The starting design was a 79-residue minibinder that lay across one face of its target, an anti-sigma factor antagonist from Lentzea (possibly a single domain of that protein).

Starting design: SREAAERAADRVFEAFAASPDWVRSPDGDSLERDRPVTIGGRVYDRVHTRLRRDDGRLVPELRDEDGNLLRRIILVALN

Target: MHDQVPVTAVRGEIDMGTEQLIQDAVGAELAERPALLVLDLTEVGYMGSVGLNLLVCNHVRARDQGTRLAVVASGGFVRRALVLSGVDNLLELHHDLESALRSG

Folding the sequences together gives this model.
């Protein structure tokens, strides 16, 4: 079944207080083993190092189970953090949701 | 579609509910838990989280022991 693409969108901050909530939501979607999962971070205003770890770990999990993980970061803090850490080189990163959905 | 988003949000909500860390409210519309959390370098010994469903969204709110709002995020499952 691959008629619809799950999209997890987050608004707010990704830090030690919120990371587990976000991981649990992403994990619930990954458990369905979709062909593509989109993680939309366009409305995230802050992402600490725990957020970078969250993205790396889910990249690995998705790859290992055969799910393509696409991450949306339109700019701002999150995209700069990804580029500065080099994590952008690991991820399938898009500027907007339409691009992520079209590439599937 | 809105219906698909609501079903996805319900699926995610029930995934949270399956964890022993969360207690379902008496009305069934929210989940609650308490745990220590570090936010912005400050350790909070007990943070109360209430996660509710709202029109296809999941809205966790984190509060300290005095009831002050520390974080509010919105999780949206879209199709």
């Amino acid at each position: 079944m691959h008629d619809q693409v799950p999209v997890t969108a987050v608004r707010g901050e990704i830090d030690m207080g919120t990371e587990q909530l976000i991981q649990d939501a992403v994990g619930a979607e990954l458990a369905e083993r979709p062909a593509l999962l989109v993680l939309d971070l366009t409305e995230v205003g802050y992402m600490g190092s725990v957020g970078l770890n969250l993205l790396v770990c889910n990249h690995v999990r998705a790859r290992d189970q055969g799910t393509r993980l696409a991450v949306v970061a339109s700019g701002g803090f999150v995209r700069r953090a990804l580029v500065l850490s080099g994590v952008d080189n690991l991820l399938e990163l898009h500027h907007d949701l339409e691009s992520a959905l079209r590439s599937g | 579609s809105r219906e698909a988003a609501e079903r996805a949000a319900d699926r995610v909500f029930e995934a949270f509910a399956a964890s022993p860390d969360w207690v379902r409210s008496p009305d069934g519309d929210s989940l609650e838990r308490d745990r220590p959390v570090t936010i912005g370098g400050r350790v909070y010994d007990r943070v109360h989280t209430r996660l509710r469903r709202d029109d296809g969204r999941l809205v966790p709110e984190l509060r300290d022991e005095d009831g002050n709002l520390l974080r509010r995020i919105i999780l949206v499952a879209l199709n």

The binder's last strand ran alongside a target strand, with backbone hydrogen bonds from binder Ile74 to target Arg11 and from binder Val76 to target Ala9. Its first helix rested on a target helix, binder Val12 meeting Ala25 and Ala28, and binder Phe16 meeting Leu21, Asp24 and Ala25. Its sheet covered the target loop running from Gly12 to Thr18. No binding was measured: every structure and outcome here came from a computational prediction.

Each mutant was built on the best design up to that point, called the current lead, and compared with it. Mutations always refer to binder positions.

The first mutant carried R71Y, which on this prediction would make binding much weaker. Binder Arg71, in the last strand, had lain against target Glu13 and Thr18 and formed a salt bridge with Asp15. Tyrosine offers no positive charge to that acidic loop, which may explain why the mutant could not be placed on the target with confidence.

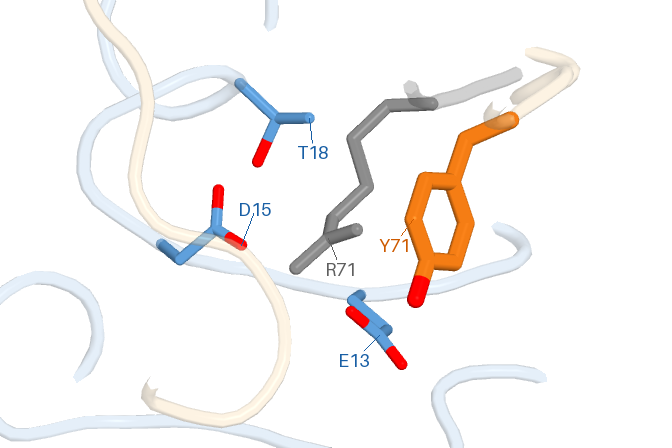
R71Y beside target Glu13, Asp15 and Thr18, with the old side chain gray, the new one orange and the target's residues blue. Throughout, dashed lines are the polar contacts of just the one model drawn; a bond that most other predictions lack is treated as absent in the text.

Following R33K and R71E, the binder was expected to bind far less tightly. Binder Arg33, in the first strand, had only grazed target Gln20 and Leu21, and lysine kept its charge. Glutamate at 71 reversed the charge facing target Glu13 and Asp15, making repulsion the likelier cause, although the two mutations were not separated. No reliable binding arrangement emerged.

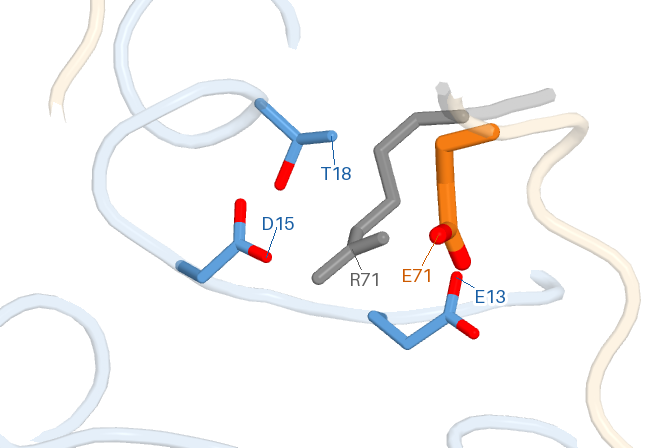
R71E near target Glu13, Asp15 and Thr18, with the mutant laid onto the earlier design's pose.

With R35Y and I74F, the binder likely ranked alongside the current lead. Binder Arg35 had brushed target Met16, Gly17 and Gln20, and the tyrosine merely brushed Gly17. Phe74 packed on target Arg11 as isoleucine had and kept the backbone hydrogen bond, which needs no particular side chain. The starting design remained the lead.

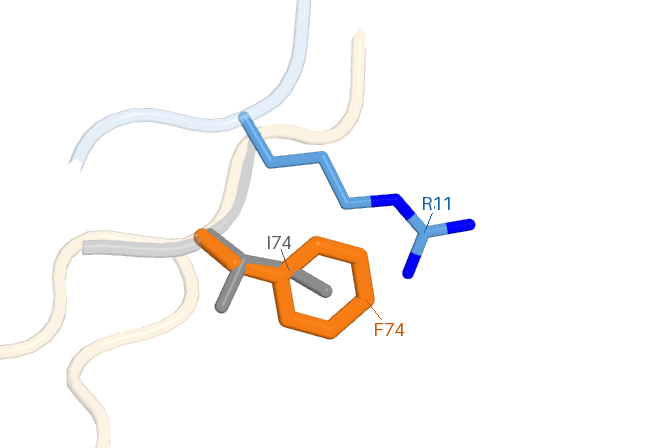
I74F beside target Arg11.

V37W and V76W together were predicted to leave binding about the same. Binder Trp37, in the second strand, kept valine's contact with target Gly17 and added a hydrogen bond to the Met16 backbone. Trp76 retained the backbone pairing with target Ala9 and spread over Ala9, Val10, Arg11 and Glu43. Elsewhere, binder Arg35 gained a hydrogen bond to target Gln20, while binder Arg71 slipped off Glu13. The added contacts brought no net benefit, and neither tryptophan was kept.

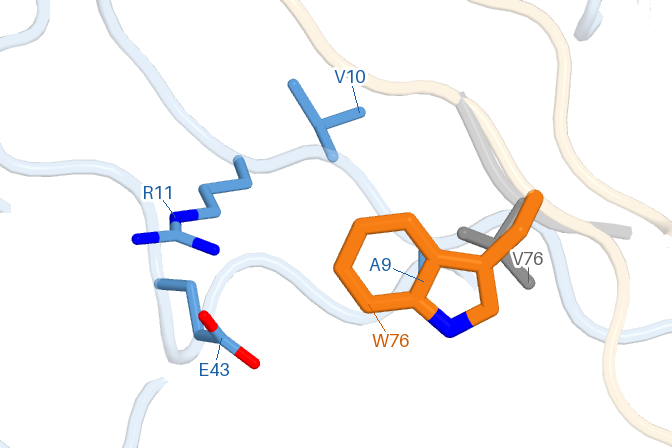
V76W with target Ala9, Val10, Arg11 and Glu43.

After R35Q and I73Y, the binder was predicted to hold the target far more weakly. Position 35 was peripheral and had accepted tyrosine, whereas binder Ile73 had nestled among target Arg11, Gly12, Thr18 and Ile22. A long ring with a polar tip plausibly did not fit there, but that is an inference from a double mutant whose position on the target was uncertain.

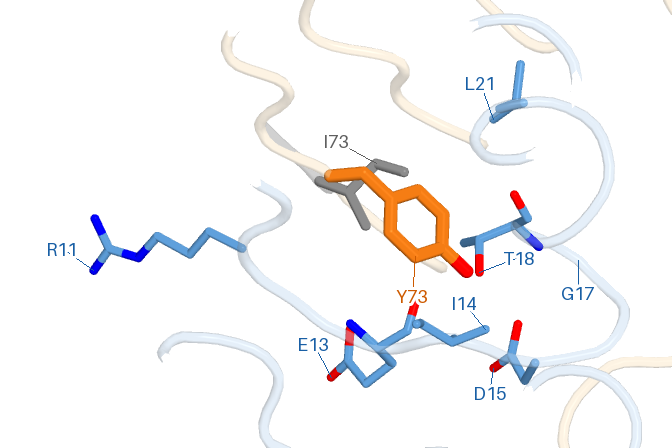
I73Y, laid onto the earlier design's pose, among target residues including Arg11, Gly17, Thr18 and Leu21.

With I74E and L78K, the binder likely ranked far above the current lead. Binder Leu78 had scarcely reached target Val5 and Val7. Lys78 formed a backbone hydrogen bond with Val7, packed on Val7 and Ala9, and made a salt bridge with target Asp40, so the strand pairing now ran further. Glu74 kept isoleucine's backbone bond and packing with target Arg11 while placing a complementary charge beside it. Either mutation could have contributed, and both were carried forward as the new lead.

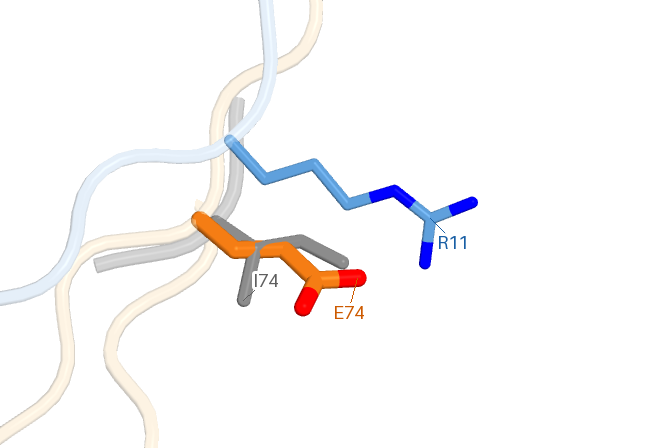
I74E beside target Arg11.

R7F with K78M would, on this prediction, weaken binding. Binder Arg7, in the first helix, had no consistent target contact, and the phenylalanine reached target Met1. Met78 kept the backbone bond to target Val7 but lost lysine's packing and its salt bridge with Asp40. Binder Thr49 gained contact with target Leu21, while binder Arg71, Ile73 and Leu75 lost their contacts with Glu13, Leu21 and Ile22, respectively. The last strand seemed less well seated, though neither mutation could be blamed alone.

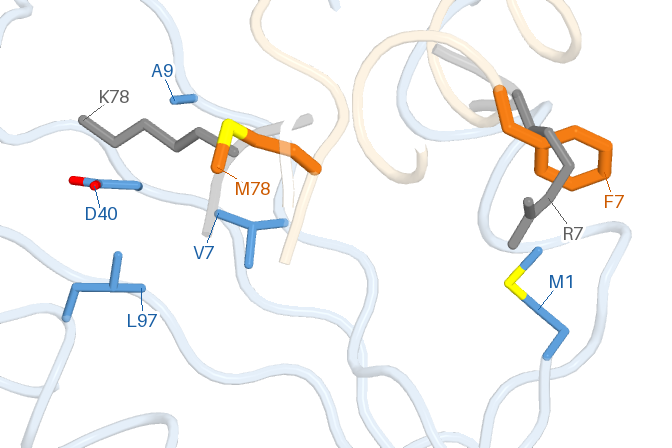
K78M and R7F with target Met1, Val7, Ala9, Asp40 and Leu97.

Following V37T and R71M, the binder was expected to bind much less tightly, and its placement became unreliable. Threonine put a hydroxyl where binder Val37 had packed on target Gly17. Methionine kept much of arginine's length but could not form the salt bridge with target Asp15. Although Thr37 may have contributed, tyrosine, glutamate and methionine at 71 had all removed the positive charge, and all appeared in mutants that fared badly.

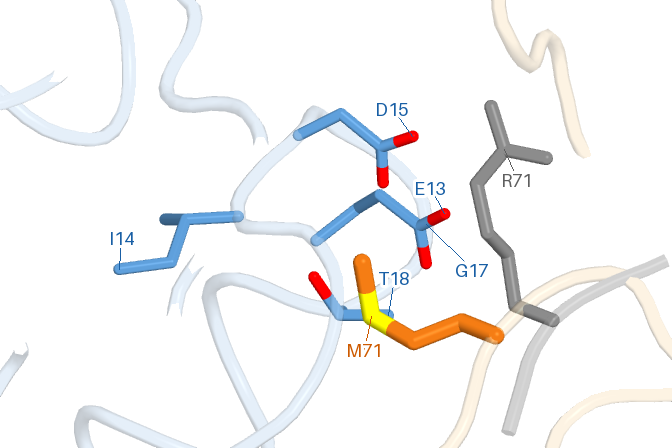
R71M, laid onto the earlier design's pose, near target Glu13, Ile14, Asp15, Gly17 and Thr18.

With L75Y and A77G, the binder likely fell far below the current lead. Binder Leu75 had packed on target Val10 and Ile22, a hydrophobic site that tyrosine may have overfilled. Binder Ala77 had only skimmed target Val7, but glycine's flexibility could have loosened the paired strand. The modelled complex was too uncertain to distinguish these explanations.

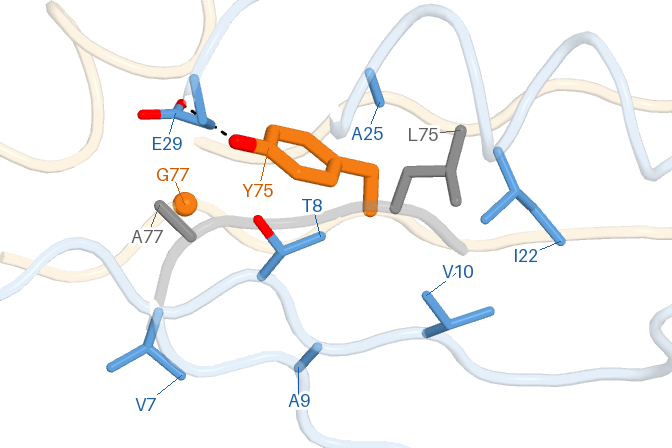
L75Y and A77G with target Val7 through Val10, Ile22, Ala25 and Glu29.

R11L was predicted to make binding weaker. The binder's own Arg11, in its first helix, had formed a salt bridge with target Glu29 and packed on Glu32. Leucine preserved the packing but lost the bridge, suggesting that this acidic stretch of the target helix rewarded a positive charge.

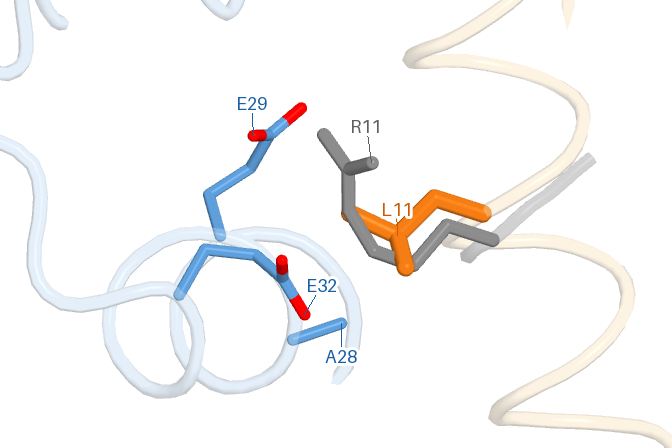
R11L facing target Ala28, Glu29 and Glu32.

After N79D, the binder was expected to bind less tightly. Asn79, the binder's last residue, had made glancing contact with target Gln4 and Leu97, and the aspartate was just as loosely placed near Gln4, Val5 and Val7. The mutation added a negative charge, but these faint contacts did not explain the decline.

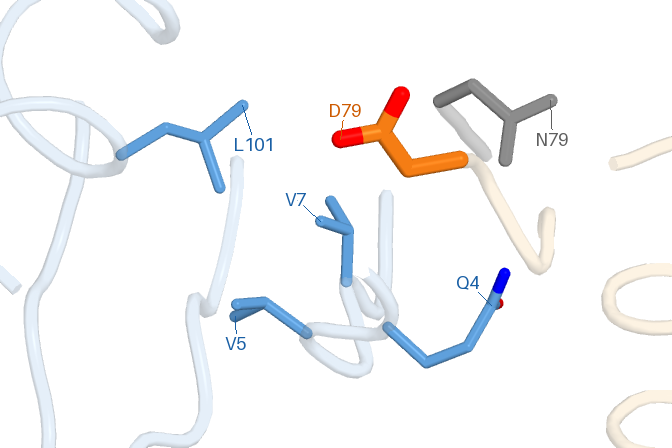
N79D near target Gln4, Val5, Val7 and Leu101.

With L62N, the binder likely ranked far below the current lead, and no dependable complex was obtained. Binder Leu62, in the fifth strand, had packed on target Gly17. Glycine has no side chain, so a nonpolar group can lie close against its backbone. The polar asparagine probably covered that surface poorly, and it may also have unsettled the binder's own core.

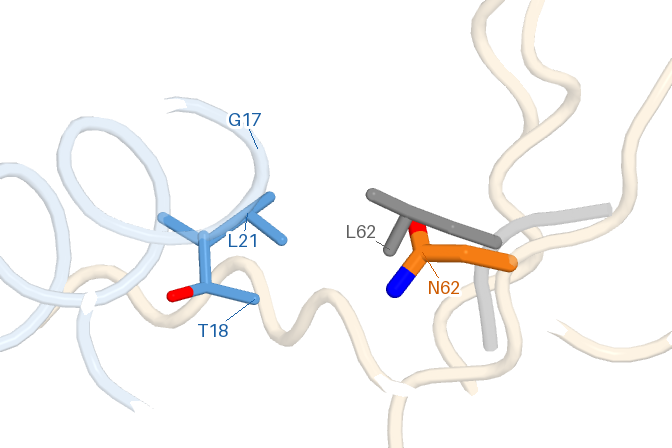
L62N, laid onto the earlier design's pose, near target Gly17, Thr18 and Leu21.

I73V and K78L would, by this prediction, weaken binding greatly. In the current lead, binder Ile73 touched target Gly12, Thr18, Leu21 and Ile22, but the shorter valine reached only Thr18. Leu78 still packed on target Ala9, but lost the backbone bond and packing with Val7 and the salt bridge with Asp40. Binder Thr49 gained contact with target Leu21. Both mutations thinned the interface, so the loss could not be assigned to one.

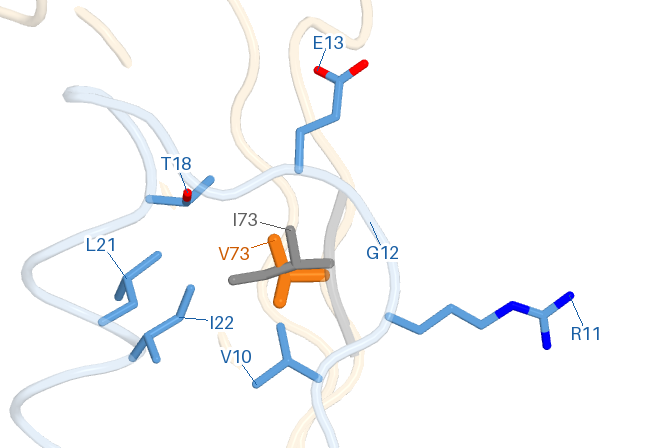
I73V among target residues including Gly12, Thr18, Leu21 and Ile22.

Following A77L, the binder was predicted to bind far more tightly. Where binder Ala77 had hardly reached target Val7, leucine packed on Thr8, probably reinforcing the paired strands with side-chain contact. The gain came even though binder Leu75 lost contact with target Ile22, and binder Lys78 lost both its packing on Ala9 and its salt bridge with Asp40. That bridge therefore appeared dispensable in this setting. The mutant became the current lead.

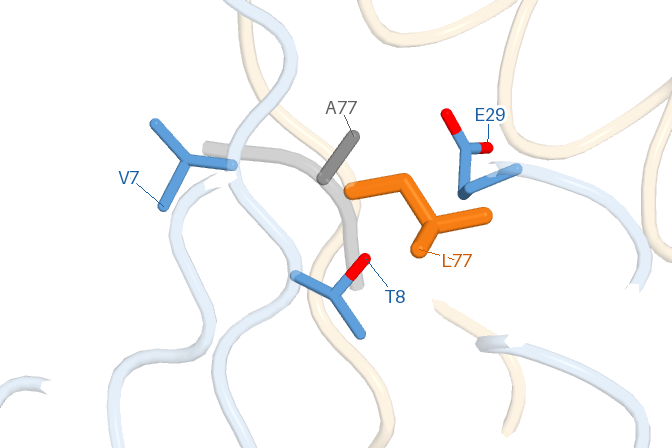
A77L with target Val7, Thr8 and Glu29.

With R63Y, the binder likely stood level with the current lead. Neither arginine nor tyrosine at this position in the fifth strand made lasting contact with the target. Binder Lys78 lost its packing on target Val7 without evident cost, and the mutation was not kept.

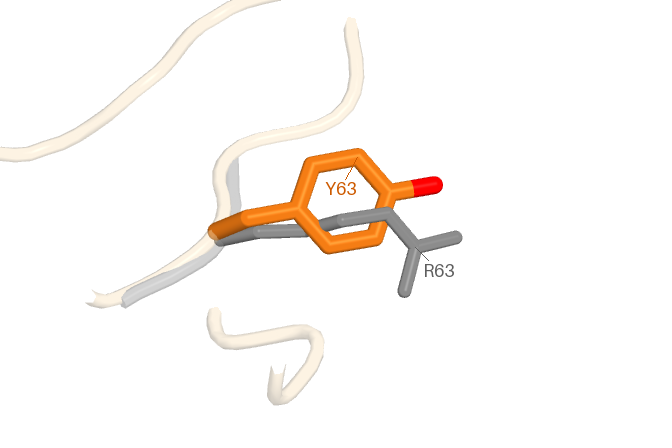
R63Y, with no target residue close enough to be drawn.

A5S and P60A were predicted to make little difference to binding. Position 5, in the first helix, stayed clear of the target. Binder Pro60 had packed on target Leu21, which alanine only grazed. Binder Ile73 traded target Gly12 and Leu21 for Val10, and binder Val37 lost contact with Gly17. The interface apparently absorbed this rearrangement, and the lead was unchanged.

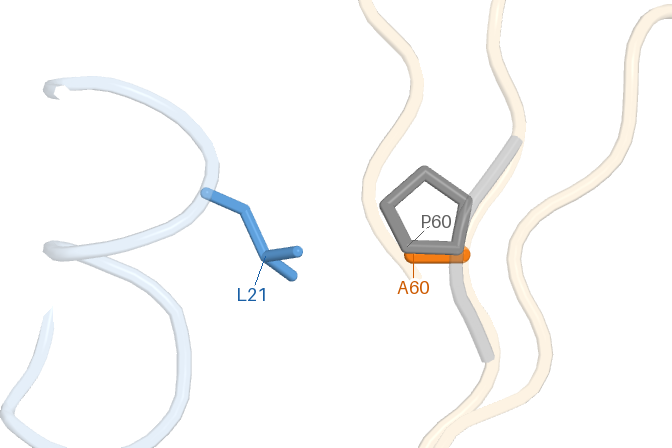
P60A beside target Leu21.

After V23T, the binder was expected to bind about as tightly as the current lead. This binder loop position had no persistent target contact with either side chain, so exchanging a methyl for a hydroxyl had little to act on. The mutation was not carried forward.

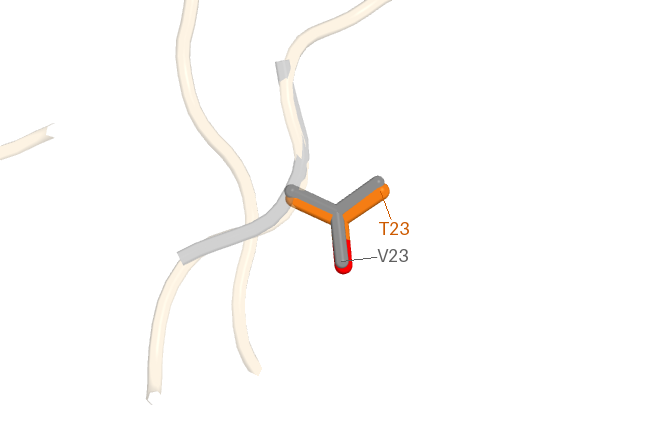
V23T, with no target residue near enough to be drawn.

The best design overall was thus the starting sequence with I74E, A77L and L78K. It had a confidently modelled interface and was predicted to bind far better than the start.

Final design: SREAAERAADRVFEAFAASPDWVRSPDGDSLERDRPVTIGGRVYDRVHTRLRRDDGRLVPELRDEDGNLLRRIELVLKN

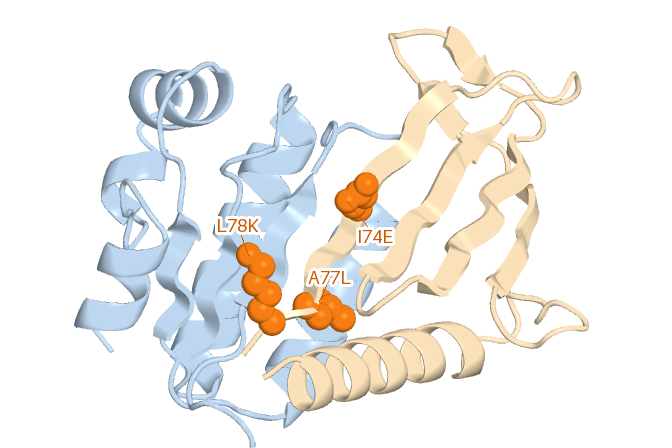
The whole final complex, with the target pale blue, the binder pale orange and the side chains that differ from the start as orange spheres.

Taken together, the predictions favored a binder strand paired along the target's strand, with backbone hydrogen bonds from binder positions 74, 76 and 78 to target Arg11, Ala9 and Val7. Leucine at 77, packing on target Thr8, was the one improvement traced to a single mutation. Glutamate at 74 and lysine at 78 were favored as a pair, and in the final model Glu74 formed a salt bridge with target Arg11, although binder Arg57 also brought a like charge near that residue.

The predictions also favored arginine at binder 71 for target Asp15, arginine at binder 11 for target Glu29, and leucine at binder 62 over target Gly17. Isoleucine at 73 and leucine at 75 appeared well sized for the surface around target Val10, Thr18, Leu21 and Ile22, though both were changed only in double mutants. Binder Val12 and Phe16 covered the target helix but were never varied.

The changes to avoid, on these predictions, were removing the positive charge at 11 or 71, making 62 polar, placing aspartate at 79 and, less certainly, resizing 73 or 75 or putting glycine at 77. Larger aromatic side chains at 35, 37, 74 and 76 brought no predicted benefit in the pairs tried, nor did the changes at 5, 23 and 63, away from the target.